# A nanobody against a HigA2-like helix-turn-helix domain

The starting design was a 126-residue nanobody modelled against a HigA2-like helix-turn-helix domain-containing protein from Poribacteria bacterium.

Target sequence: MKKEKKKIKKSSIDAFNDSADSNSDEAFIKTRFAVIIRDVMIERGLEGGKAAETLDINKSEADALLKGKFSDFSLGCLLSLLDRLDIYVEFVVHEIPPGEPPKGLRISTSF

Starting nanobody: EVQLVESGGGLVQAGDSLRLSCTASGRTSGSDFHAWFRQAPGKEREFVSVIVPSSGVTDYADSVRGRFSISADSAKNTVYLQMNSLKPEDTAVYYCAVKLVSRNSVYLSLRSIKHWGQGTQVTVSS

Structure prediction before any mutation:
């Protein structure tokens, strides 16, 4: 018997997996990081030129972040902003135990 | 339990505008993610836009950025999607969704979204 419950052949699996799930998941990941970044900026009083210097972005971008406008920022940019704020980010990869449903990405904060 | 009701769909011409509304009943918080998705015929459901009402954080799919705008009215427990400069490729059933977000941890996948509206049809003719 095969190791685990493999999906049916490629055509069936491709139809099932052709959903936009991974792209939609990225948007939620970005949203979570965006909330963290904005909350930290507000807590630390980062605005204007000070925010721009700290985050290594222009003042217009810093203003946009404080207003919650993160659409122009890629996930990689958001990770860089977290780094500039001294927010430690750790990626932990888990194998889903056999027979359990897919869980997606989970973000936990210590603060 | 949270229930979502969309409204505002219809048939319009290319270049027109529409405003979709999604009213939530039941318990939500400003930290929850309120999102719009759409599904065109023969395609999978795709992300359109998201807002976190308490923070004002927003994001958009590349295909709609600059044309669509998401906003929230917390007093009415309603989220809006303003759709400008509509194109035939925007034709789809539009769904609103809520992802409940706990303070310390949240699963961030489409599969974990339990609260969806019934959908509202938007048709853009050329």
């Amino acid at each position: 018997m095969k190791k685990e419950k493999k999906k049916i052949k490629k055509s069936s699996i491709d139809a099932f997996n052709d959903s936009a799930d991974s792209n939609s998941d990225e948007a939620f990941i970005k949203t979570r990081f965006a909330v963290i970044i904005r909350d930290v900026m507000i807590e630390r009083g980062l605005e204007g030129g000070k925010a721009a210097e700290t985050l290594d972005i222009n003042k217009s971008e810093a203003d946009a972040l404080l207003k919650g406008k993160f659409s122009d920022f890629s996930l990689g940019c958001l990770l860089s902003l977290l780094d500039r704020l001294d927010i430690y980010v750790e990626f932990v990869v888990h194998e889903i135990p056999p027979g359990e449903p897919p869980k997606g990405l989970r973000i936990s904060t210590s603060f | 339990e949270v229930q979502l009701v969309e409204s505002g769909g219809g048939l319009v011409q290319a270049g027109d505008s529409l405003r979709l509304s999604c009213t939530a009943s039941g318990r939500t918080s400003g930290s929850d993610f309120h999102a719009w998705f759409r599904q065109a015929p023969g395609k999978e459901r795709e992300f359109v836009s998201v807002i976190v009402p308490s923070s004002g954080v927003t994001d958009y799919a590349d295909s709609v950025r600059g044309r669509f705008s998401i906003s929230a009215d917390s007093a009415k427990n309603t989220v809006y999607l303003q759709m400008n400069s509509l194109k035939p490729e925007d034709t789809a059933v539009y769904y609103c969704a809520v992802k409940l977000v706990s303070r310390n941890s949240v699963y961030l996948s489409l599969r974990s979204i339990k609260h969806w509206g019934q959908g509202t049809q938007v048709t853009v003719s050329s």

The nanobody lay across a target helix, with its Phe33, Ala35, Phe37, Leu108 and Ile113 gathered around the target's Phe28. CDR2 reached the target's Val35, Arg38 and the loop around Gly68, while CDR3 made backbone hydrogen bonds along the target's Leu105 to Thr109.

All structures and binding outcomes here were predicted by computer, and none was measured. Each variant was built on and compared with the template, the best design up to that point. Residues are numbered sequentially along each chain, without an antibody numbering scheme.

## CDR3 beside the target's helices

Predicted affinity with leucine in place of Lys99 turned out higher. The lysine had found no steady partner, whereas leucine packed against the target's Phe28. An aliphatic group probably suited this aromatic neighborhood better than a charge, even though hydrogen bonds to the target's Ser24 and Arg106 were lost elsewhere. This variant became the template.

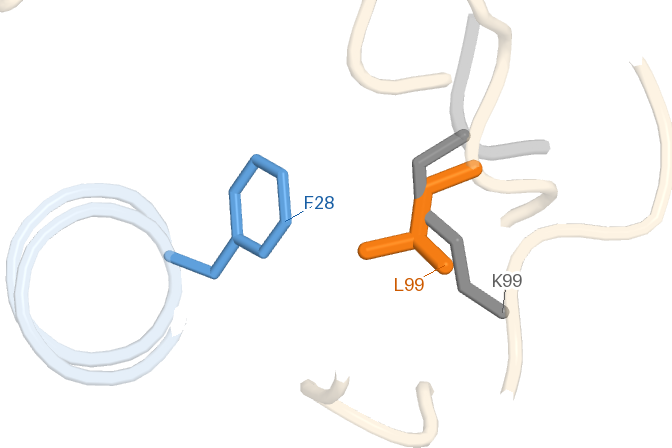
Leucine in place of Lys99 beside the target's Phe28, with the old side chain gray, the new one orange and target residues blue. In every panel, a dashed line is a polar contact in that particular model; a bond that most other predictions lack is treated as absent in the text.

Phenylalanine in place of Leu110 shifted modelled binding favorably. The backbone hydrogen bond to the target's Asp25 remained, and the ring added packing against the target's Asp21, perhaps by reaching surface that leucine could not. The substitution was carried forward.

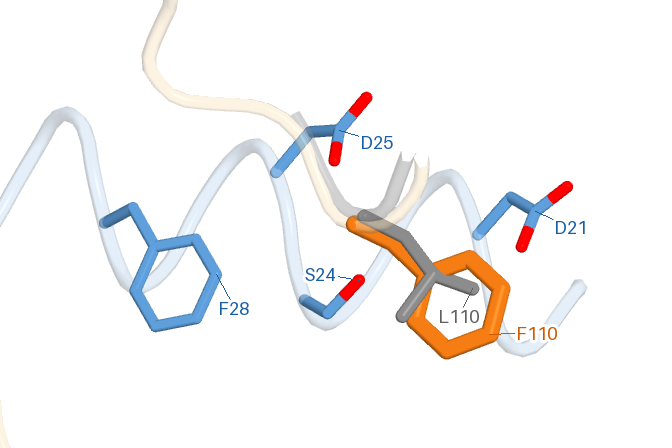
Phenylalanine in place of Leu110, with the target's Asp21, Ser24, Asp25 and Phe28.

## The strand edge and CDR1

With valine in place of Ala35 in CDR1 and threonine in place of Ser105 in CDR3, predicted affinity held steady. Valine met the target's Phe28 as alanine had, though the binder's Phe37 and Val50 lost touch with that ring. Threonine, like serine, only grazed the target's strand. Neither was kept.

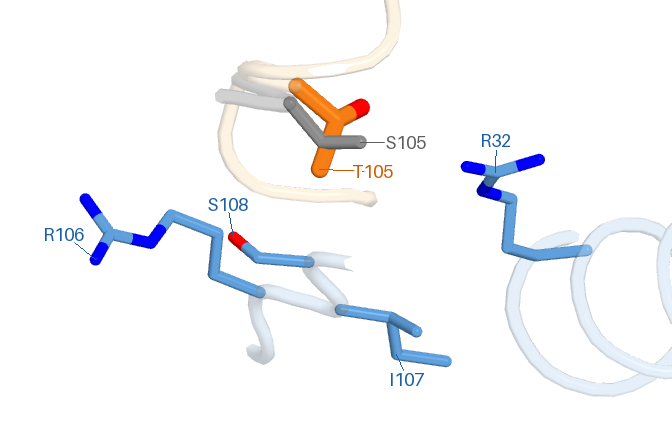
Threonine in place of Ser105, with the target's Arg32, Arg106, Ile107 and Ser108.

Computed affinity following leucine in place of Ser105 came out lower. Leucine packed against the target's Arg106, but the binder's Arg111 lost a salt bridge to the target's Asp21. A larger, nonpolar side chain may have sat poorly on this polar face of the strand, and the template stood.

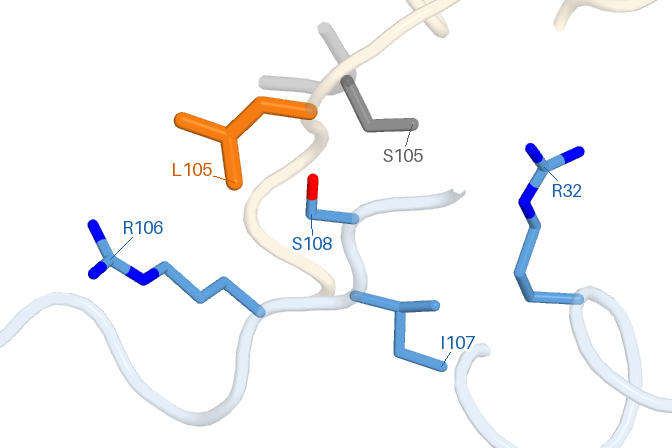
Leucine in place of Ser105, with the target's Arg32, Arg106, Ile107 and Ser108.

Asparagine in place of Ser31, in CDR1, left predicted binding about where it was. Neither residue made lasting contact with the target. Contacts appeared elsewhere, including a backbone hydrogen bond from the binder's Asn104 to the target's Arg32, but the template was not replaced.

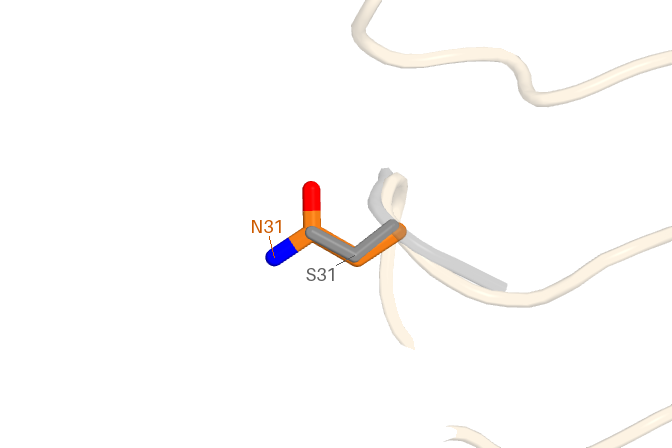
Asparagine in place of Ser31, with no target residue near enough to be drawn.

## CDR2 and its neighboring loops

Under leucine in place of Val52, modelled affinity went down sharply. Valine had rested on the target's Val35, and leucine also reached the target's Thr31. However, the binder's Ser55 and Thr58 lost their backbone hydrogen bonds to the target's Arg38 and Gly68. The longer side chain plausibly pushed CDR2 out of position, and valine stayed.

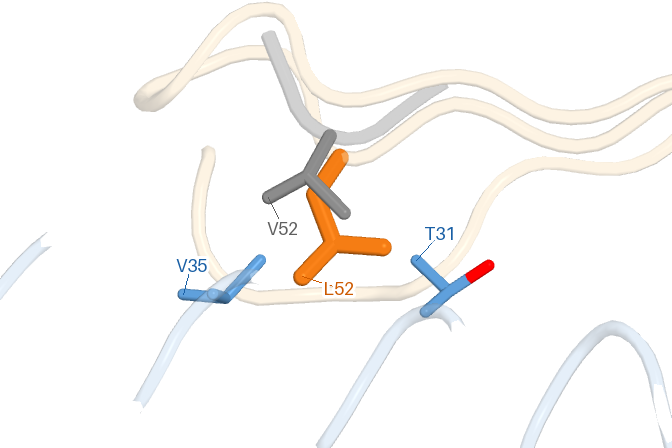
Leucine in place of Val52, with the target's Thr31 and Val35.

Predicted affinity with glutamine in place of Gly56 was essentially unchanged. Both residues merely brushed the target's Lys67 and Gly68, so the added amide apparently found no useful partner. Glycine was retained.

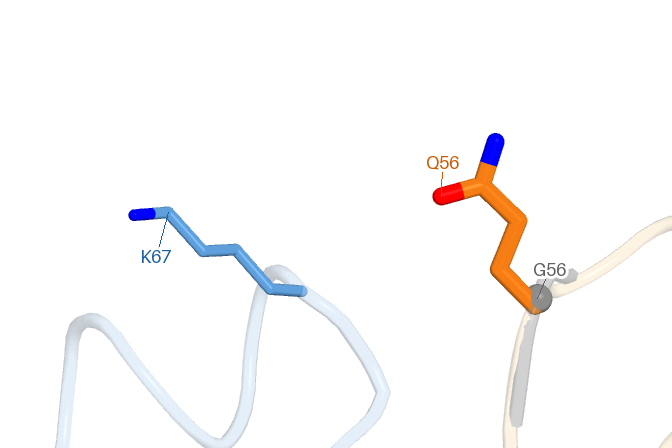
Glutamine in place of Gly56, near the target's Lys67.

Asparagine in place of Ser31, together with glutamate in place of Ser102 in CDR3, shifted computed binding favorably. Neither position touched the target steadily before or after, and the contacts gained elsewhere had also appeared with Asn31 alone. Since that variant had been neutral, glutamate was the likelier contributor, alone or in concert with asparagine. The contacts did not explain the gain, although distant attraction to basic target residues was conceivable. Both substitutions entered the template.

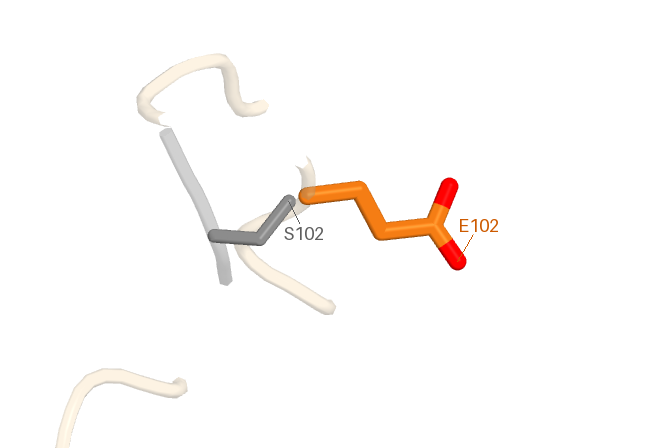
Glutamate in place of Ser102, with no target residue near enough to be drawn.

Under proline in place of Phe33, in CDR1, predicted affinity fell steeply. The aromatic ring had lain across the target's Phe28, Thr31 and Arg32, whereas proline held none of them. The CDR2 backbone bond to the target's Gly68 also disappeared. Lost packing was the likely cause, perhaps compounded by proline's constraint on the backbone, and phenylalanine stayed.

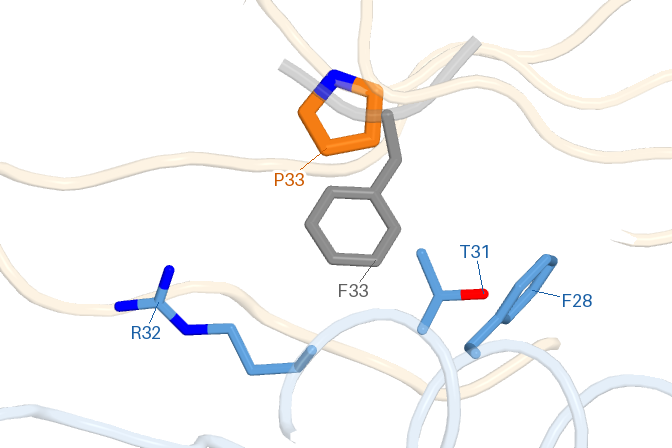
Proline in place of Phe33, with the target's Phe28, Thr31 and Arg32.

Modelled affinity following asparagine in place of Thr58 and leucine in place of Phe110 turned out much the same. Asparagine kept the backbone bond to the target's Gly68 and added a hydrogen bond to its Lys69, while leucine gave up the packing on its Asp21. A gain may have offset a loss, but the pair could not be separated and was not adopted.

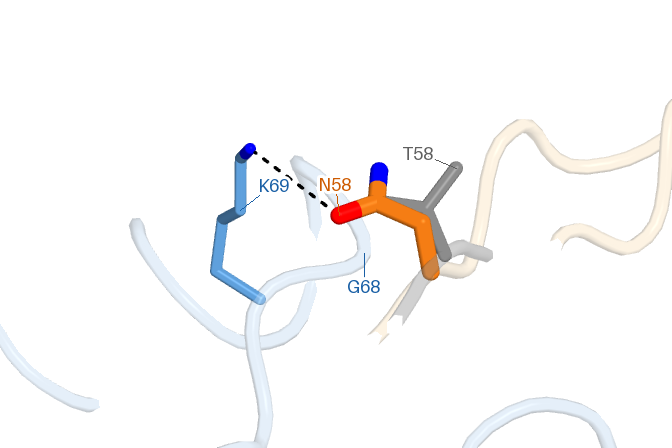
Asparagine in place of Thr58, with the target's Gly68 and Lys69.

Isoleucine in place of Thr58 made no real difference to predicted binding. The bond to the target's Gly68 persisted, as it had with asparagine, suggesting that this position worked mainly through its backbone. The template kept threonine.

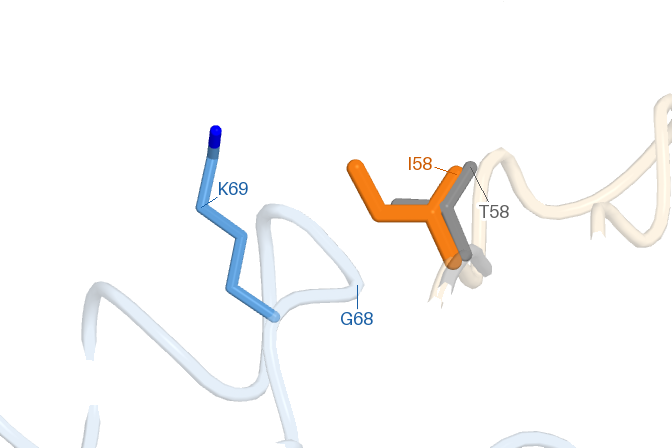
Isoleucine in place of Thr58, with the target's Gly68 and Lys69.

## The aromatic cluster and the CDR3 strand

With tryptophan in place of Leu99, computed affinity dropped markedly. Tryptophan still touched the target's Phe28, but the binder's Phe33 and Ala35 no longer did, and its Leu108 lost the target's Ile29. The bulky indole seemed to crowd out its neighbors, so leucine remained.

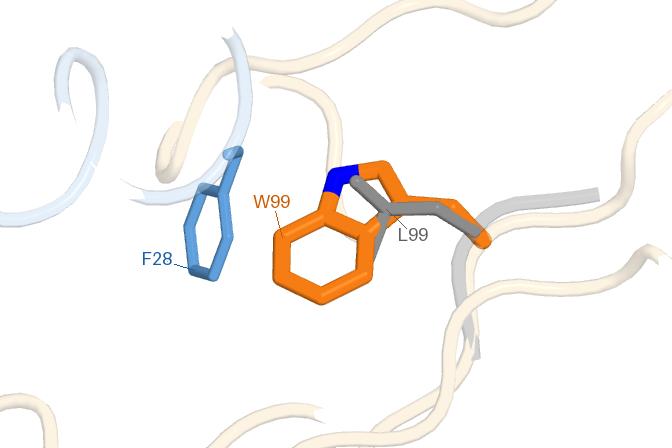
Tryptophan in place of Leu99, beside the target's Phe28.

Predicted affinity following phenylalanine in place of Tyr107 was about the same. The ring still packed against the target's Lys103 and Arg106, though no longer its Gly104. The hydroxyl appeared dispensable, but the template was left as it was.

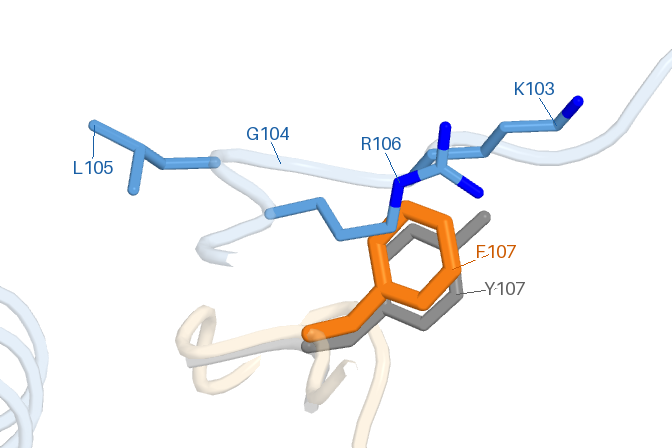
Phenylalanine in place of Tyr107, with the target's Lys103, Gly104, Leu105 and Arg106.

Tyrosine in place of Leu99, combined with histidine in place of Ser109, shifted modelled binding very unfavorably. Tyrosine kept contact with the target's Phe28. Histidine still lay against the target's Gly104 but lacked serine's hydrogen bond to the backbone of the target's Leu105. Either that loss or crowding at position 99 could have been responsible, and both substitutions were dropped.

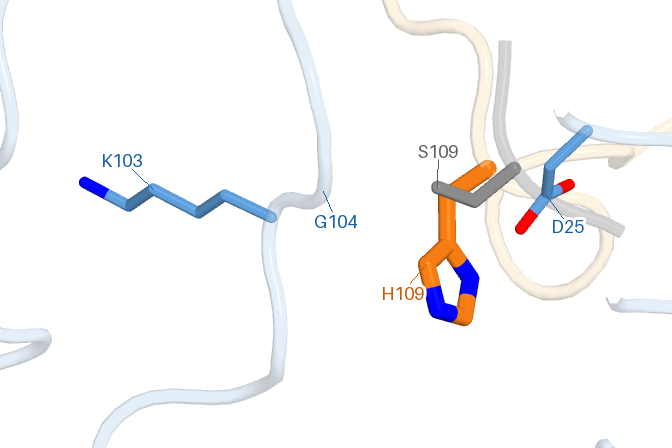
Histidine in place of Ser109, with the old binder laid onto the new pose and the target's Asp25, Lys103 and Gly104 drawn.

Under proline in place of Phe33 and arginine in place of Asn104, predicted affinity went far down. Asparagine had made backbone hydrogen bonds to the target's Arg32 and Thr109, but the variant could not be placed reliably enough to read new contacts. Proline alone had already been very costly, so arginine's own effect remained unknown. Neither was retained.

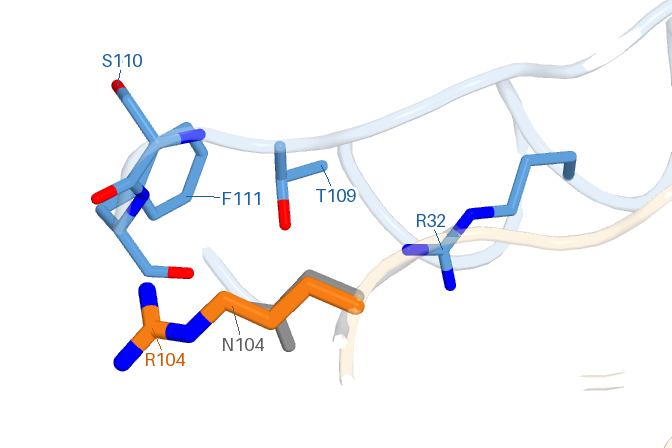
Arginine in place of Asn104, with the target's Arg32, Thr109, Ser110 and Phe111.

Computed affinity with leucine in place of Ala35 and tryptophan in place of Ser105 came out much lower. Leucine touched the target's Phe28, while the binder's Val50 lost that contact. Tryptophan packed on the target's Arg106 and Ser108 but lacked the hydrogen bond that serine made to the latter in this template. The binder's Ser109 also lost its hold on the target's Gly104 and Leu105. Excess bulk at either site was a plausible cause, and the pair was set aside.

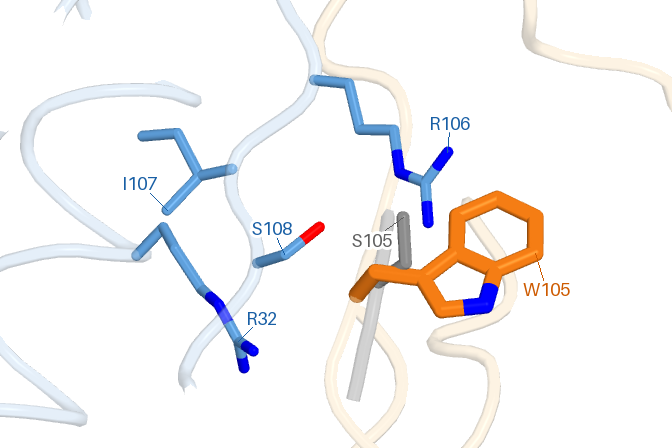
Tryptophan in place of Ser105, with the target's Arg32, Arg106, Ile107 and Ser108.

## The interface as a whole

The best design carried asparagine in place of Ser31, leucine in place of Lys99, glutamate in place of Ser102 and phenylalanine in place of Leu110. It was predicted to bind far better than the starting design, with moderate confidence in the modelled interface.

Final nanobody: EVQLVESGGGLVQAGDSLRLSCTASGRTSGNDFHAWFRQAPGKEREFVSVIVPSSGVTDYADSVRGRFSISADSAKNTVYLQMNSLKPEDTAVYYCAVLLVERNSVYLSFRSIKHWGQGTQVTVSS

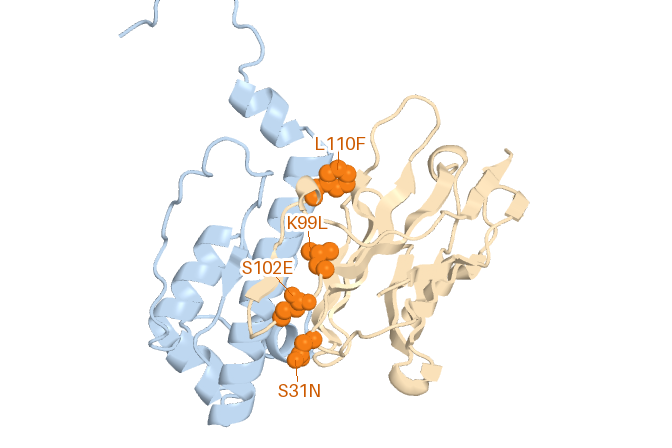
The final complex, with the target pale blue, the binder pale orange and side chains that differ from the start as orange spheres.

The predictions favored a closely fitted hydrophobic cluster around the target's Phe28, built from the binder's Phe33, Ala35, Phe37, Phe47, Val50, Leu99, Leu108 and Ile113. Binder position 33 did best with its aromatic ring, and position 99 with a medium aliphatic side chain. On either side, backbone hydrogen bonds held CDR2 to the target's Arg38 and Gly68, and CDR3 to its strand. These regions favored compact valine at binder position 52 and small hydroxyl-bearing residues at 105 and, less certainly, 109.

At the margins, the predictions preferred the binder's Phe110 and the pairing of Asn31 with Glu102, while positions 56, 58 and 107 tolerated the changes tried. They argued against proline at binder position 33, lysine or large aromatics at 99, and bulky side chains at 52 and 105, where a new or retained contact often came at the expense of others.